# A nanobody on the helices of a bacterial ACT domain-containing protein

The binder covers two helical stretches of its target, a bacterial ACT domain-containing protein, along with an adjoining loop and the edge of a strand. This surface mixes nonpolar side chains with polar and charged ones. All structures and binding effects described here are computed, so however reasonable they seem, none is a measurement.

Target sequence: MYYKINRVDYFYTTVKDQPGEAYKLLSALADLGVNLLAFNAIPLGAAGAQMSLFPEDPSLLTSIAKQAGIPLEGPNPALLIQGDDKIGVLAEIHEKLYAADINVYSANCVTTGKGTFGYLVYLRPDEYDKALSALGI

Starting nanobody (VHH): EVQLVESGGGLVQPGGSLRLSCTASGMIYDILAMGWYRQAPGNQRELAATIFKRGIEMYADSVKGRFTISRDKNTVYLQMNSLKPEDTAVYYCHLMTRDSSGKLLDYWGQGTQVTVSS

Here is the predicted structure of the unmutated complex.
């Protein structure tokens, strides 16, 4: 079973829960040359939607956001796990985290459709180093 | 050498309107964004409005519906309507660009005073 594990940082901002708000943010970031490894949006009801940005280059994102007046909260740690999409790979990863008494706050996994996967695992900041050790990093 | 020249500030009564303009000159490789920031005395400089390369507009919540940003080539405009005393500030033009190596650069104007007072 071959997969690699990288620490990634994410930043979030809240936008109004209205059509086009995510498009506006993502378009501005693309115009400024920000490449994202992942993106998600979580509805917060009346408070709007929380958009999480996982930049390839966190320093570039934060510098551009400050210059463009885009409010960002972060950095926040997460794990990006990528590898061969074999049966049981997610269970194996979580078995190691469970054995280390690590609570996964949230997670998303997607396939490429070509035999590989990307798995984004959210952890509490004080458990990040413990999780890396449990996964053999 | 890149220079930003602002105009259009002044004194106006509450409810009035002003139109700011700013022209960027010099060697500009690629305009990524142009916008307006403002700074009231004793406060931090804050975004009022930005327009990006593809025409996407972003506004501070405090000015949405009252201010309109637009750009024609190297000139950015800010139409300010229904002005309030809390809009009183120095307004700075901002340009975000890249050099030929892809490094992000930003430039600021000298500022133009807007005063909203009865």
């Amino acid at each position: 079973m071959y997969y690699k594990i990288n620490r990634v940082d994410y930043f979030y901002t809240t936008v109004k829960d209205q059509p086009g708000e995510a498009y506006k943010l993502l378009s501005a970031l693309a115009d400024l040359g920000v490449n994202l490894l992942a993106f998600n949006a979580i509805p917060l009801g009346a408070a709007g939607a929380q958009m999480s940005l996982f930049p390839e280059d966190p320093s570039l994102l934060t510098s551009i956001a400050k210059q463009a007046g885009i409010p960002l909260e972060g950095p926040n740690p997460a794990l990006l796990i990528q590898g061969d999409d074999k049966i049981g790979v997610l269970a194996e990863i979580h078995e190691k985290l469970y054995a280390a008494d690590i609570n996964v706050y949230s997670a998303n996994c997607v396939t490429t459709g070509k035999g590989t996967f990307g798995y984004l695992v959210y952890l509490r900041p004080d458990e990040y180093d413990k999780a890396l050790s449990a996964l053999g990093i | 050498e890149v220079q930003l020249v602002e105009s259009g500030g002044g004194l106006v009564q509450p409810g009035g309107s002003l139109r700011l303009s700013c022209t960027a000159s010099g060697m500009i490789y690629d305009i990524l964004a142009m916008g307006w920031y403002r700074q009231a005395p004793g406060n931090q400089r804050e975004l009022a409005a930005t327009i990006f390369k593809r025409g996407i507009e972003m506004y501070a919540d405090s000015v949405k519906g009252r201010f309109t940003i637009s750009r024609d080539k190297n000139t950015v405009y800010l139409q300010m309507n229904s002005l309030k005393p809390e809009d009183t500030a120095v307004y700075y033009c901002h340009l975000m660009t890249r050099d030929s190596s892809g490094k992000l650069l930003d430039y600021w104007g000298q500022g133009t005073q807007v005063t909203v007072s009865s």

Residues are numbered sequentially along each chain, not by an antibody scheme. Each step alters the parent, the best design so far, and substitutions are always in the binder.

## CDR2 and the target helices

Step 1. Binder Arg54 lies against target Asp31 and forms a salt bridge with it. What does Arg54Ser do?

Result: The substitution is predicted to be tolerated, with no clear gain, so the parent stays. Ser54 hydrogen-bonds to Asp31 through both backbone and side chain, which may compensate for the salt bridge.

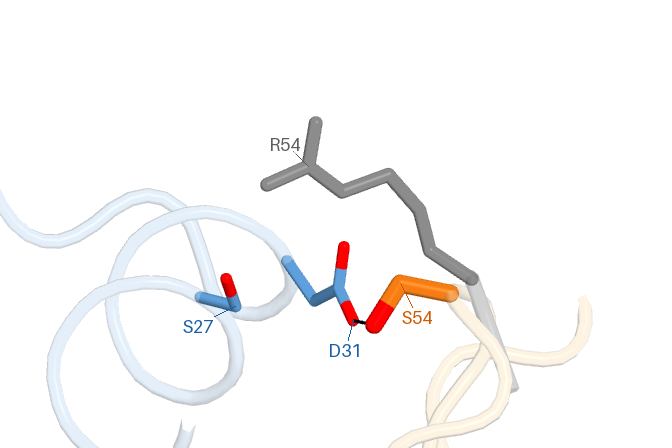
Arg54Ser, with the old side chain in gray, the new one in orange, and target Ser27 and Asp31 in blue. Only one of the repeated predictions is pictured each time, with dashes for its possible hydrogen bonds; a bond that most other predictions lack is treated as absent in the text.

Step 2. Binder Phe52 rests on target Ala28, Leu32 and Ala68. How does Phe52Glu fare?

Result: It ranks worse and is dropped. The variant has no reliable modelled position, though a charge plausibly suits this nonpolar patch poorly.

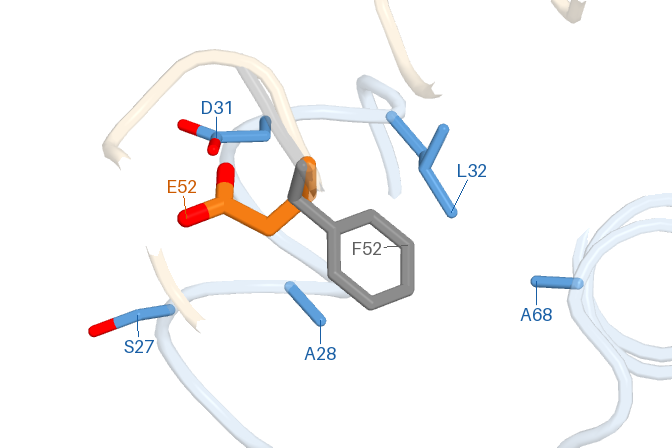
Phe52Glu laid onto the parent's pose, near target Ala28, Leu32 and Ala68.

Step 3. What if Phe52Ile replaces the same ring on those three target residues?

Result: Predicted binding is weaker, and Phe52 stays. With the placement again uncertain, contacts offer no explanation, but nonpolar character alone appears insufficient.

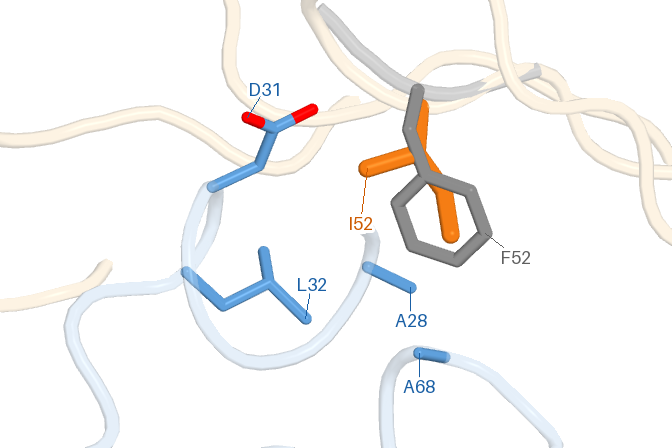
Phe52Ile laid onto the parent's pose, beside target Ala28, Leu32 and Ala68.

Step 4. How does Phe52Asn, which exchanges that ring for a small amide, compare?

Result: It ranks better and becomes the parent. Asn52 hydrogen-bonds to the backbone of target Ala68 and Gly69. Binder Ala33, Leu47 and Thr50 gain contacts with target Ala68, Lys66 and Gly69, respectively, while binder Leu32, Tyr37 and Leu47 each lose an earlier one. The neutral amide seems to support a shifted fit by pairing with exposed backbone.

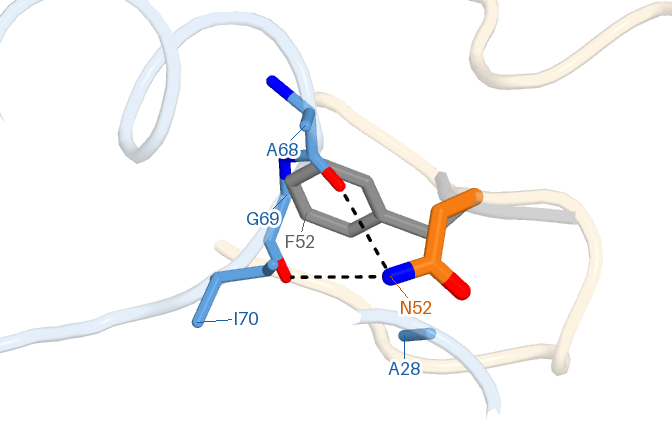
Phe52Asn near target Ala68 and Gly69, with the old binder laid onto the new pose.

Step 5. Binder Arg54 now touches target Ser27 and Ala28 while pairing with Asp31. What does Arg54Ser do in this parent?

Result: It is predicted to be severely damaging, so arginine stays. No dependable pose emerges. Comparison with step 1 suggests that the Asn52 arrangement relies more heavily on Arg54.

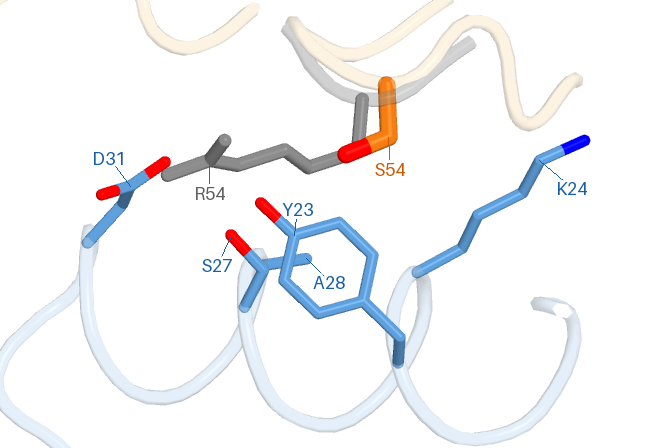
Arg54Ser beside target Ser27, Ala28 and Asp31.

Step 6. Binder Lys53 only grazes target Asp31. What follows from Lys53Arg?

Result: Predicted binding is far weaker, and the parent is kept. The variant cannot be placed with confidence, and the slight original contact does not explain why a substitution that preserves charge costs so much.

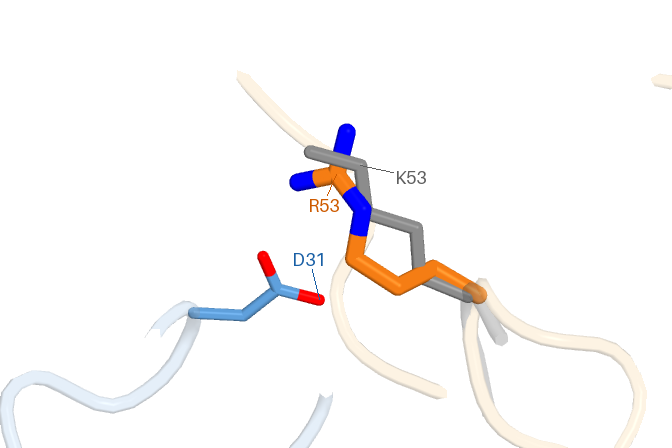
Lys53Arg laid onto the parent's pose, near target Asp31.

## CDR2, CDR3 and the helix-to-loop junction

Step 7. Binder Thr50 sits against target Gly69. Does Thr50Ile change the ranking?

Result: It ranks about the same and is not adopted. Ile50 touches target Gln67 as well as Gly69, but the extra contact apparently adds little.

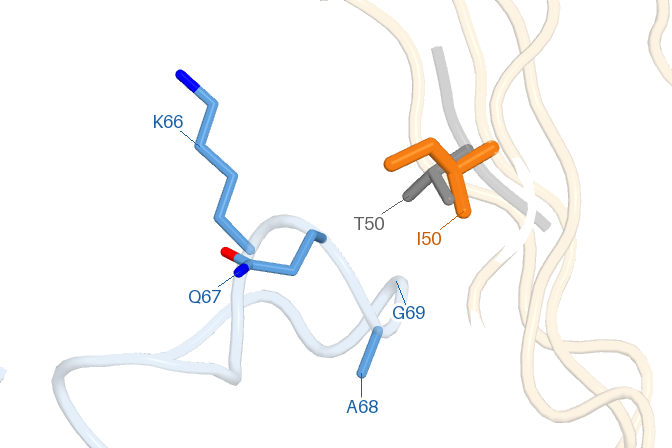
Thr50Ile alongside target Lys66, Gln67, Ala68 and Gly69.

Step 8. Binder Ile56 touches target Lys24, Met96 touches target Gln67 and Ala68, and Arg98 hydrogen-bonds to the backbone of target Asp31. What do Ile56Leu, Met96Phe and Arg98Lys do together?

Result: The combination is computed to be favorable, and all three are carried forward. Each keeps the earlier contacts, while Leu56 adds target Leu25 and Phe96 adds target Ile64. Binder Arg54 also reaches target Lys24, though Asn52 loses its bond to target Gly69. Fuller nonpolar packing may explain the gain, but no single substitution can be credited.

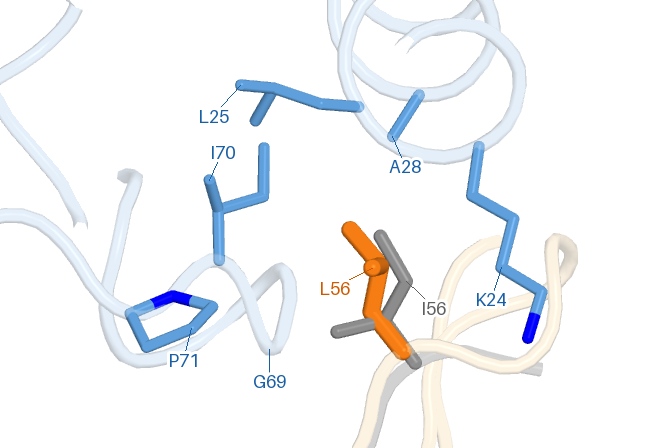
Ile56Leu near target Lys24, Leu25 and Ala28.

Step 9. Binder Met58 lies across target Lys66, Gly69 and Pro71. What is the effect of Met58Phe?

Result: It is expected to reduce affinity, so methionine remains. Phe58 meets target Val15, Ile70 and Pro71. Some contacts form elsewhere, but binder Asn52 loses its bond to target Ala68, and binder Leu47 and His94 lose packing. The rigid ring may disturb a fit that flexible methionine allows.

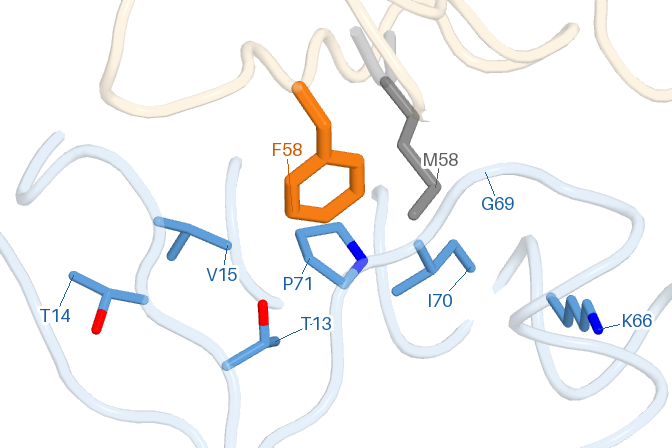
Met58Phe among target Val15, Lys66, Ile70 and Pro71.

Step 10. Binder Asn52 hydrogen-bonds to the backbone of target Ala68. How does Asn52Phe, a return to the starting residue, fare?

Result: It is predicted to be advantageous and gives the new parent. The ring contacts target Ala28, Ala68 and Ile70. In the binder's framework, Tyr37 bonds to the backbone of target Gly69, and Leu47 moves from target Lys66 to Gly69 and Pro71. The preference of step 4 has reversed, perhaps because the substitutions of step 8 let the ring sit differently.

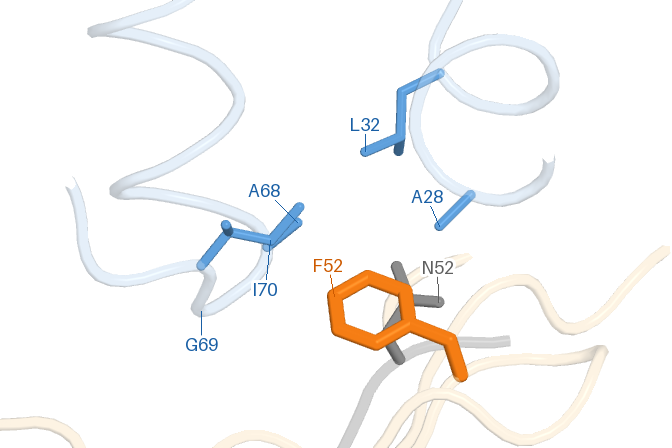
Asn52Phe beside target Ala28, Ala68 and Ile70.

Step 11. Binder Leu56 nestles against target Lys24 and Leu25. What happens with Leu56Tyr?

Result: The variant ranks far worse and is discarded. Tyr56 keeps both contacts and adds target Ala28, but binder Leu47, Arg54 and Met58 part from target Pro71, Tyr23 and Ile70, respectively. The larger side chain probably displaces the surrounding interface.

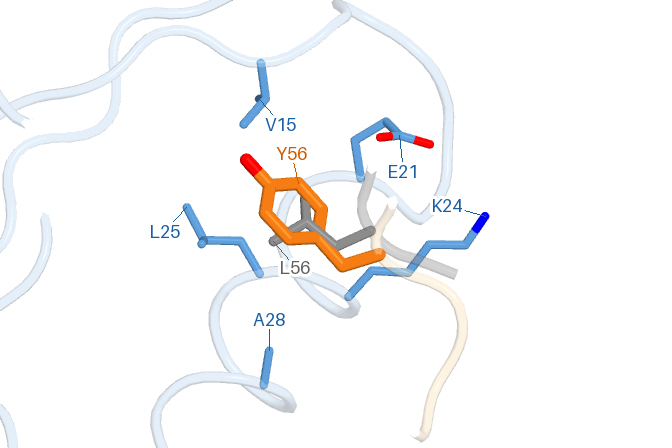
Leu56Tyr near target Lys24, Leu25 and Ala28.

## The rim of the interface

Step 12. Binder Asp30, in CDR1, makes no lasting target contact. What does Asp30Glu do?

Result: Predicted binding is essentially unchanged, and Asp30 stays. Glu30 approaches the like charge of target Asp31, apparently at little cost.

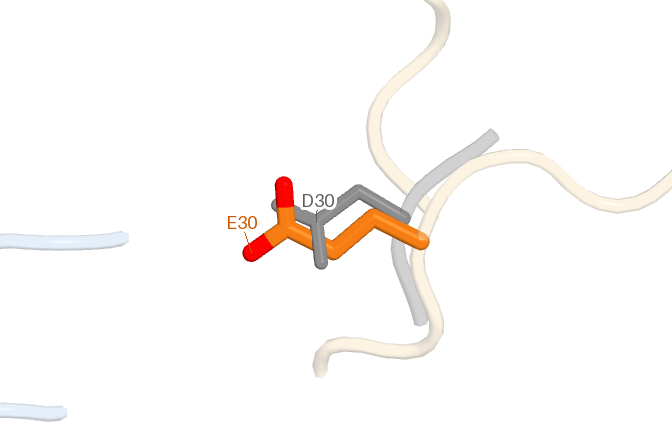
Asp30Glu, with no target residue close enough to draw.

Step 13. Binder Tyr59 just brushes target Pro71. How does Tyr59Leu compare?

Result: It ranks level with the parent, which is retained. Leu59 has no persistent target contact, suggesting that the original touch matters little.

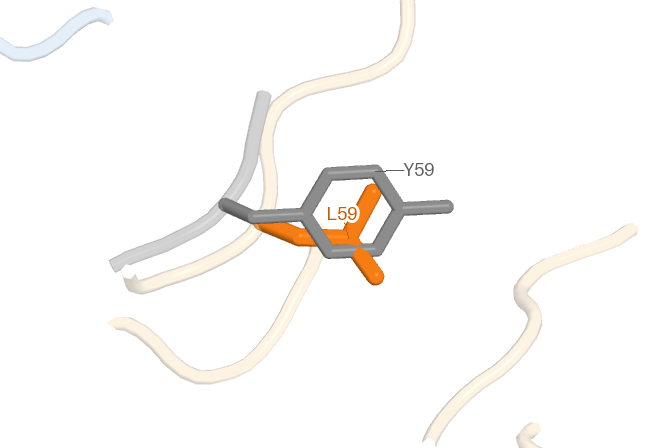
Tyr59Leu, with no target residue within drawing range.

Step 14. What about Tyr59Phe, which removes only the hydroxyl from the residue brushing target Pro71?

Result: This is computed to be neutral and is not kept. Phe59 makes no steady contact, and binder Leu104 loses its touch on target Ile64. Position 59 seems peripheral.

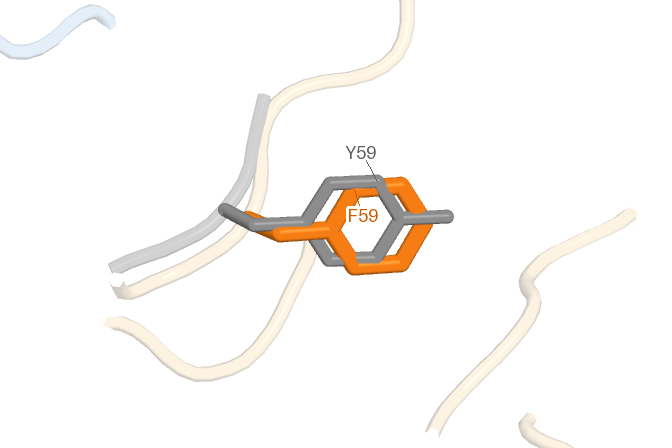
Tyr59Phe, with no target residue near enough to show.

## CDR2 and CDR3 across the helical face

Step 15. Binder Arg54 touches target Tyr23 and Ser27 and pairs with Asp31. Binder Glu57 forms a salt bridge with target Lys16, and Asp106 skims target Gln67. What comes of combining Arg54Ile, Glu57Gln and Asp106Gln?

Result: The set is expected to reduce affinity greatly and is rejected. Ile54 contacts target Tyr23 and Lys24, Gln57 scarcely reaches Lys16, and Gln106 hydrogen-bonds to Gln67. Losing both salt bridges may outweigh the gains, including a new bridge from binder Lys53 to target Asp31, but the individual effects cannot be separated.

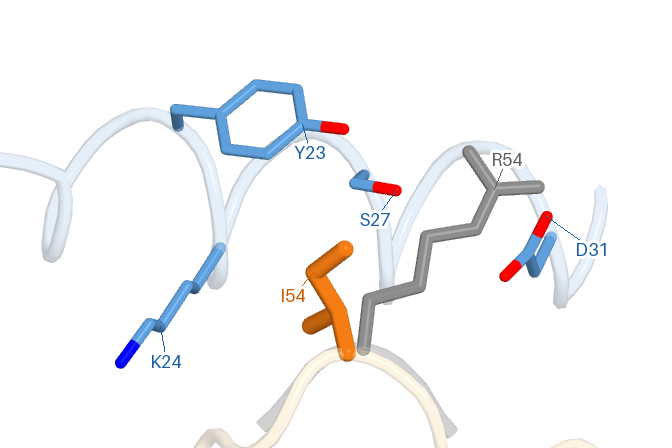
Arg54Ile beside target Tyr23, Lys24, Ser27 and Asp31.

Step 16. With binder Leu56 against target Lys24 and Leu25, what does Leu56Val do?

Result: Predicted binding is much weaker, so leucine stays. Val56 touches target Tyr23 and Lys24 but misses Leu25, and binder Tyr37 and Leu47 lose their hold on target Gly69 and Pro71. Together with the tyrosine result, this suggests a narrow preference for size and shape.

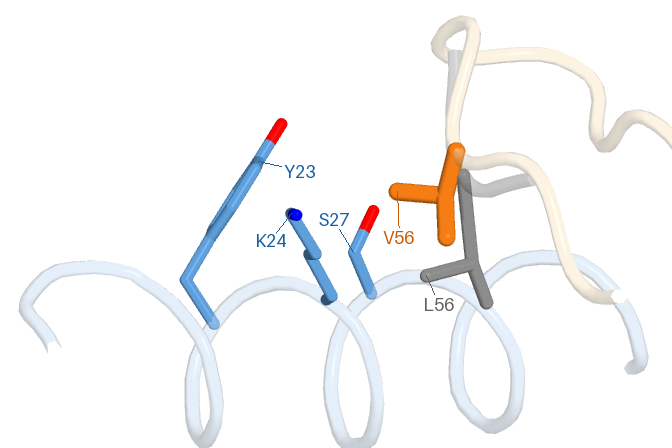
Leu56Val near target Tyr23, Lys24 and Ser27, with the old binder laid onto the new pose.

Step 17. Binder Phe96 lies against target Leu32, Ile64, Gln67 and Ala68. How does Phe96Arg fare?

Result: It is computed to be highly unfavorable and is dropped. Arg96 still touches target Leu32 and hydrogen-bonds to Gln67, but leaves Ile64 and Ala68. A charged group is probably a poor replacement for a ring in this largely nonpolar site.

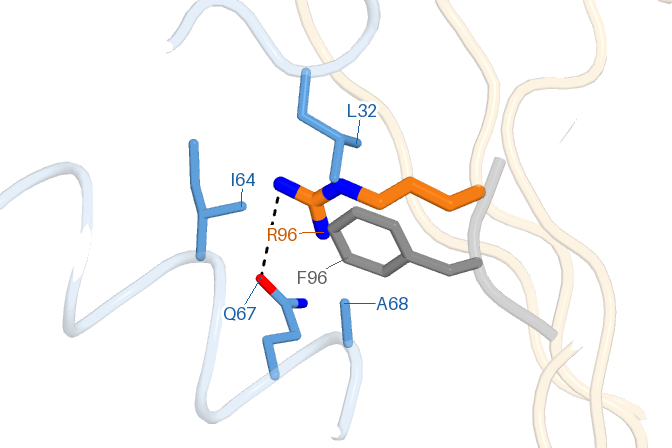
Phe96Arg among target Leu32, Ile64, Gln67 and Ala68.

Step 18. Binder Phe52 contacts target Ala28, Ala68 and Ile70, Leu104 contacts target Ile64, and Asp106 grazes target Gln67. What do Phe52Asp, Leu104Gly and Asp106Ser do together?

Result: The variant ranks far worse, and the parent stands. No trustworthy pose is found. Lost packing and an acid at position 52, as in step 2, are plausible causes, though neither is isolated here.

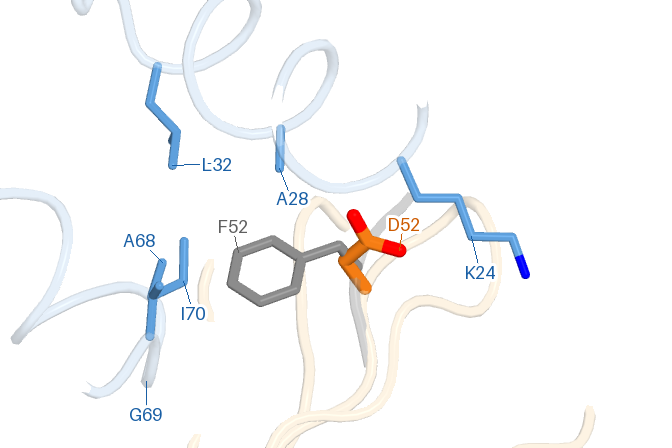
Phe52Asp laid onto the parent's pose, near target Ala28, Ala68 and Ile70.

## The whole interface

The best design comes from step 10. It carries Ile56Leu, Met96Phe and Arg98Lys, with position 52 back at phenylalanine. It ranks far better than the start, and its interface is predicted with moderate confidence.

Final nanobody: EVQLVESGGGLVQPGGSLRLSCTASGMIYDILAMGWYRQAPGNQRELAATIFKRGLEMYADSVKGRFTISRDKNTVYLQMNSLKPEDTAVYYCHLFTKDSSGKLLDYWGQGTQVTVSS

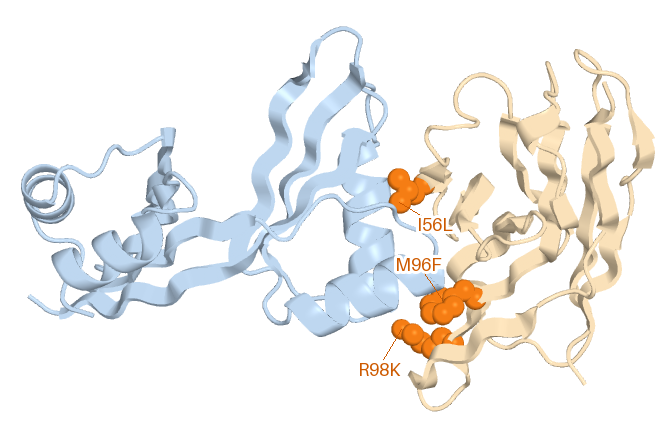
The final complex, with the target in pale blue, the binder in pale orange, and side chains that differ from the start as orange spheres.

The predictions favor a nonpolar center: binder Phe52 on target Ala28, Ala68 and Ile70, Phe96 on target Leu32, Ile64, Gln67 and Ala68, and Leu56 on target Lys24 and Leu25. Asparagine is preferred at position 52 only before the changes at 56, 96 and 98. Along the target's Gly69 to Pro71 loop, the favored design uses flexible Met58, supported by framework Tyr37 and Leu47.

Around that center, the predictions favor keeping the salt bridges from binder Arg54 to target Asp31 and from Glu57 to target Lys16, although the need for Arg54 depends on context and Glu57 is never changed alone. Binder Lys98 supplies a hydrogen bond to the backbone of target Asp31.

The substitutions tried at binder positions 30, 50 and 59 make little computed difference. The predictions disfavor an acid or isoleucine at 52, arginine at 53 or 96, tyrosine or valine at 56, and phenylalanine at 58, even where the new side chain makes fresh contacts of its own.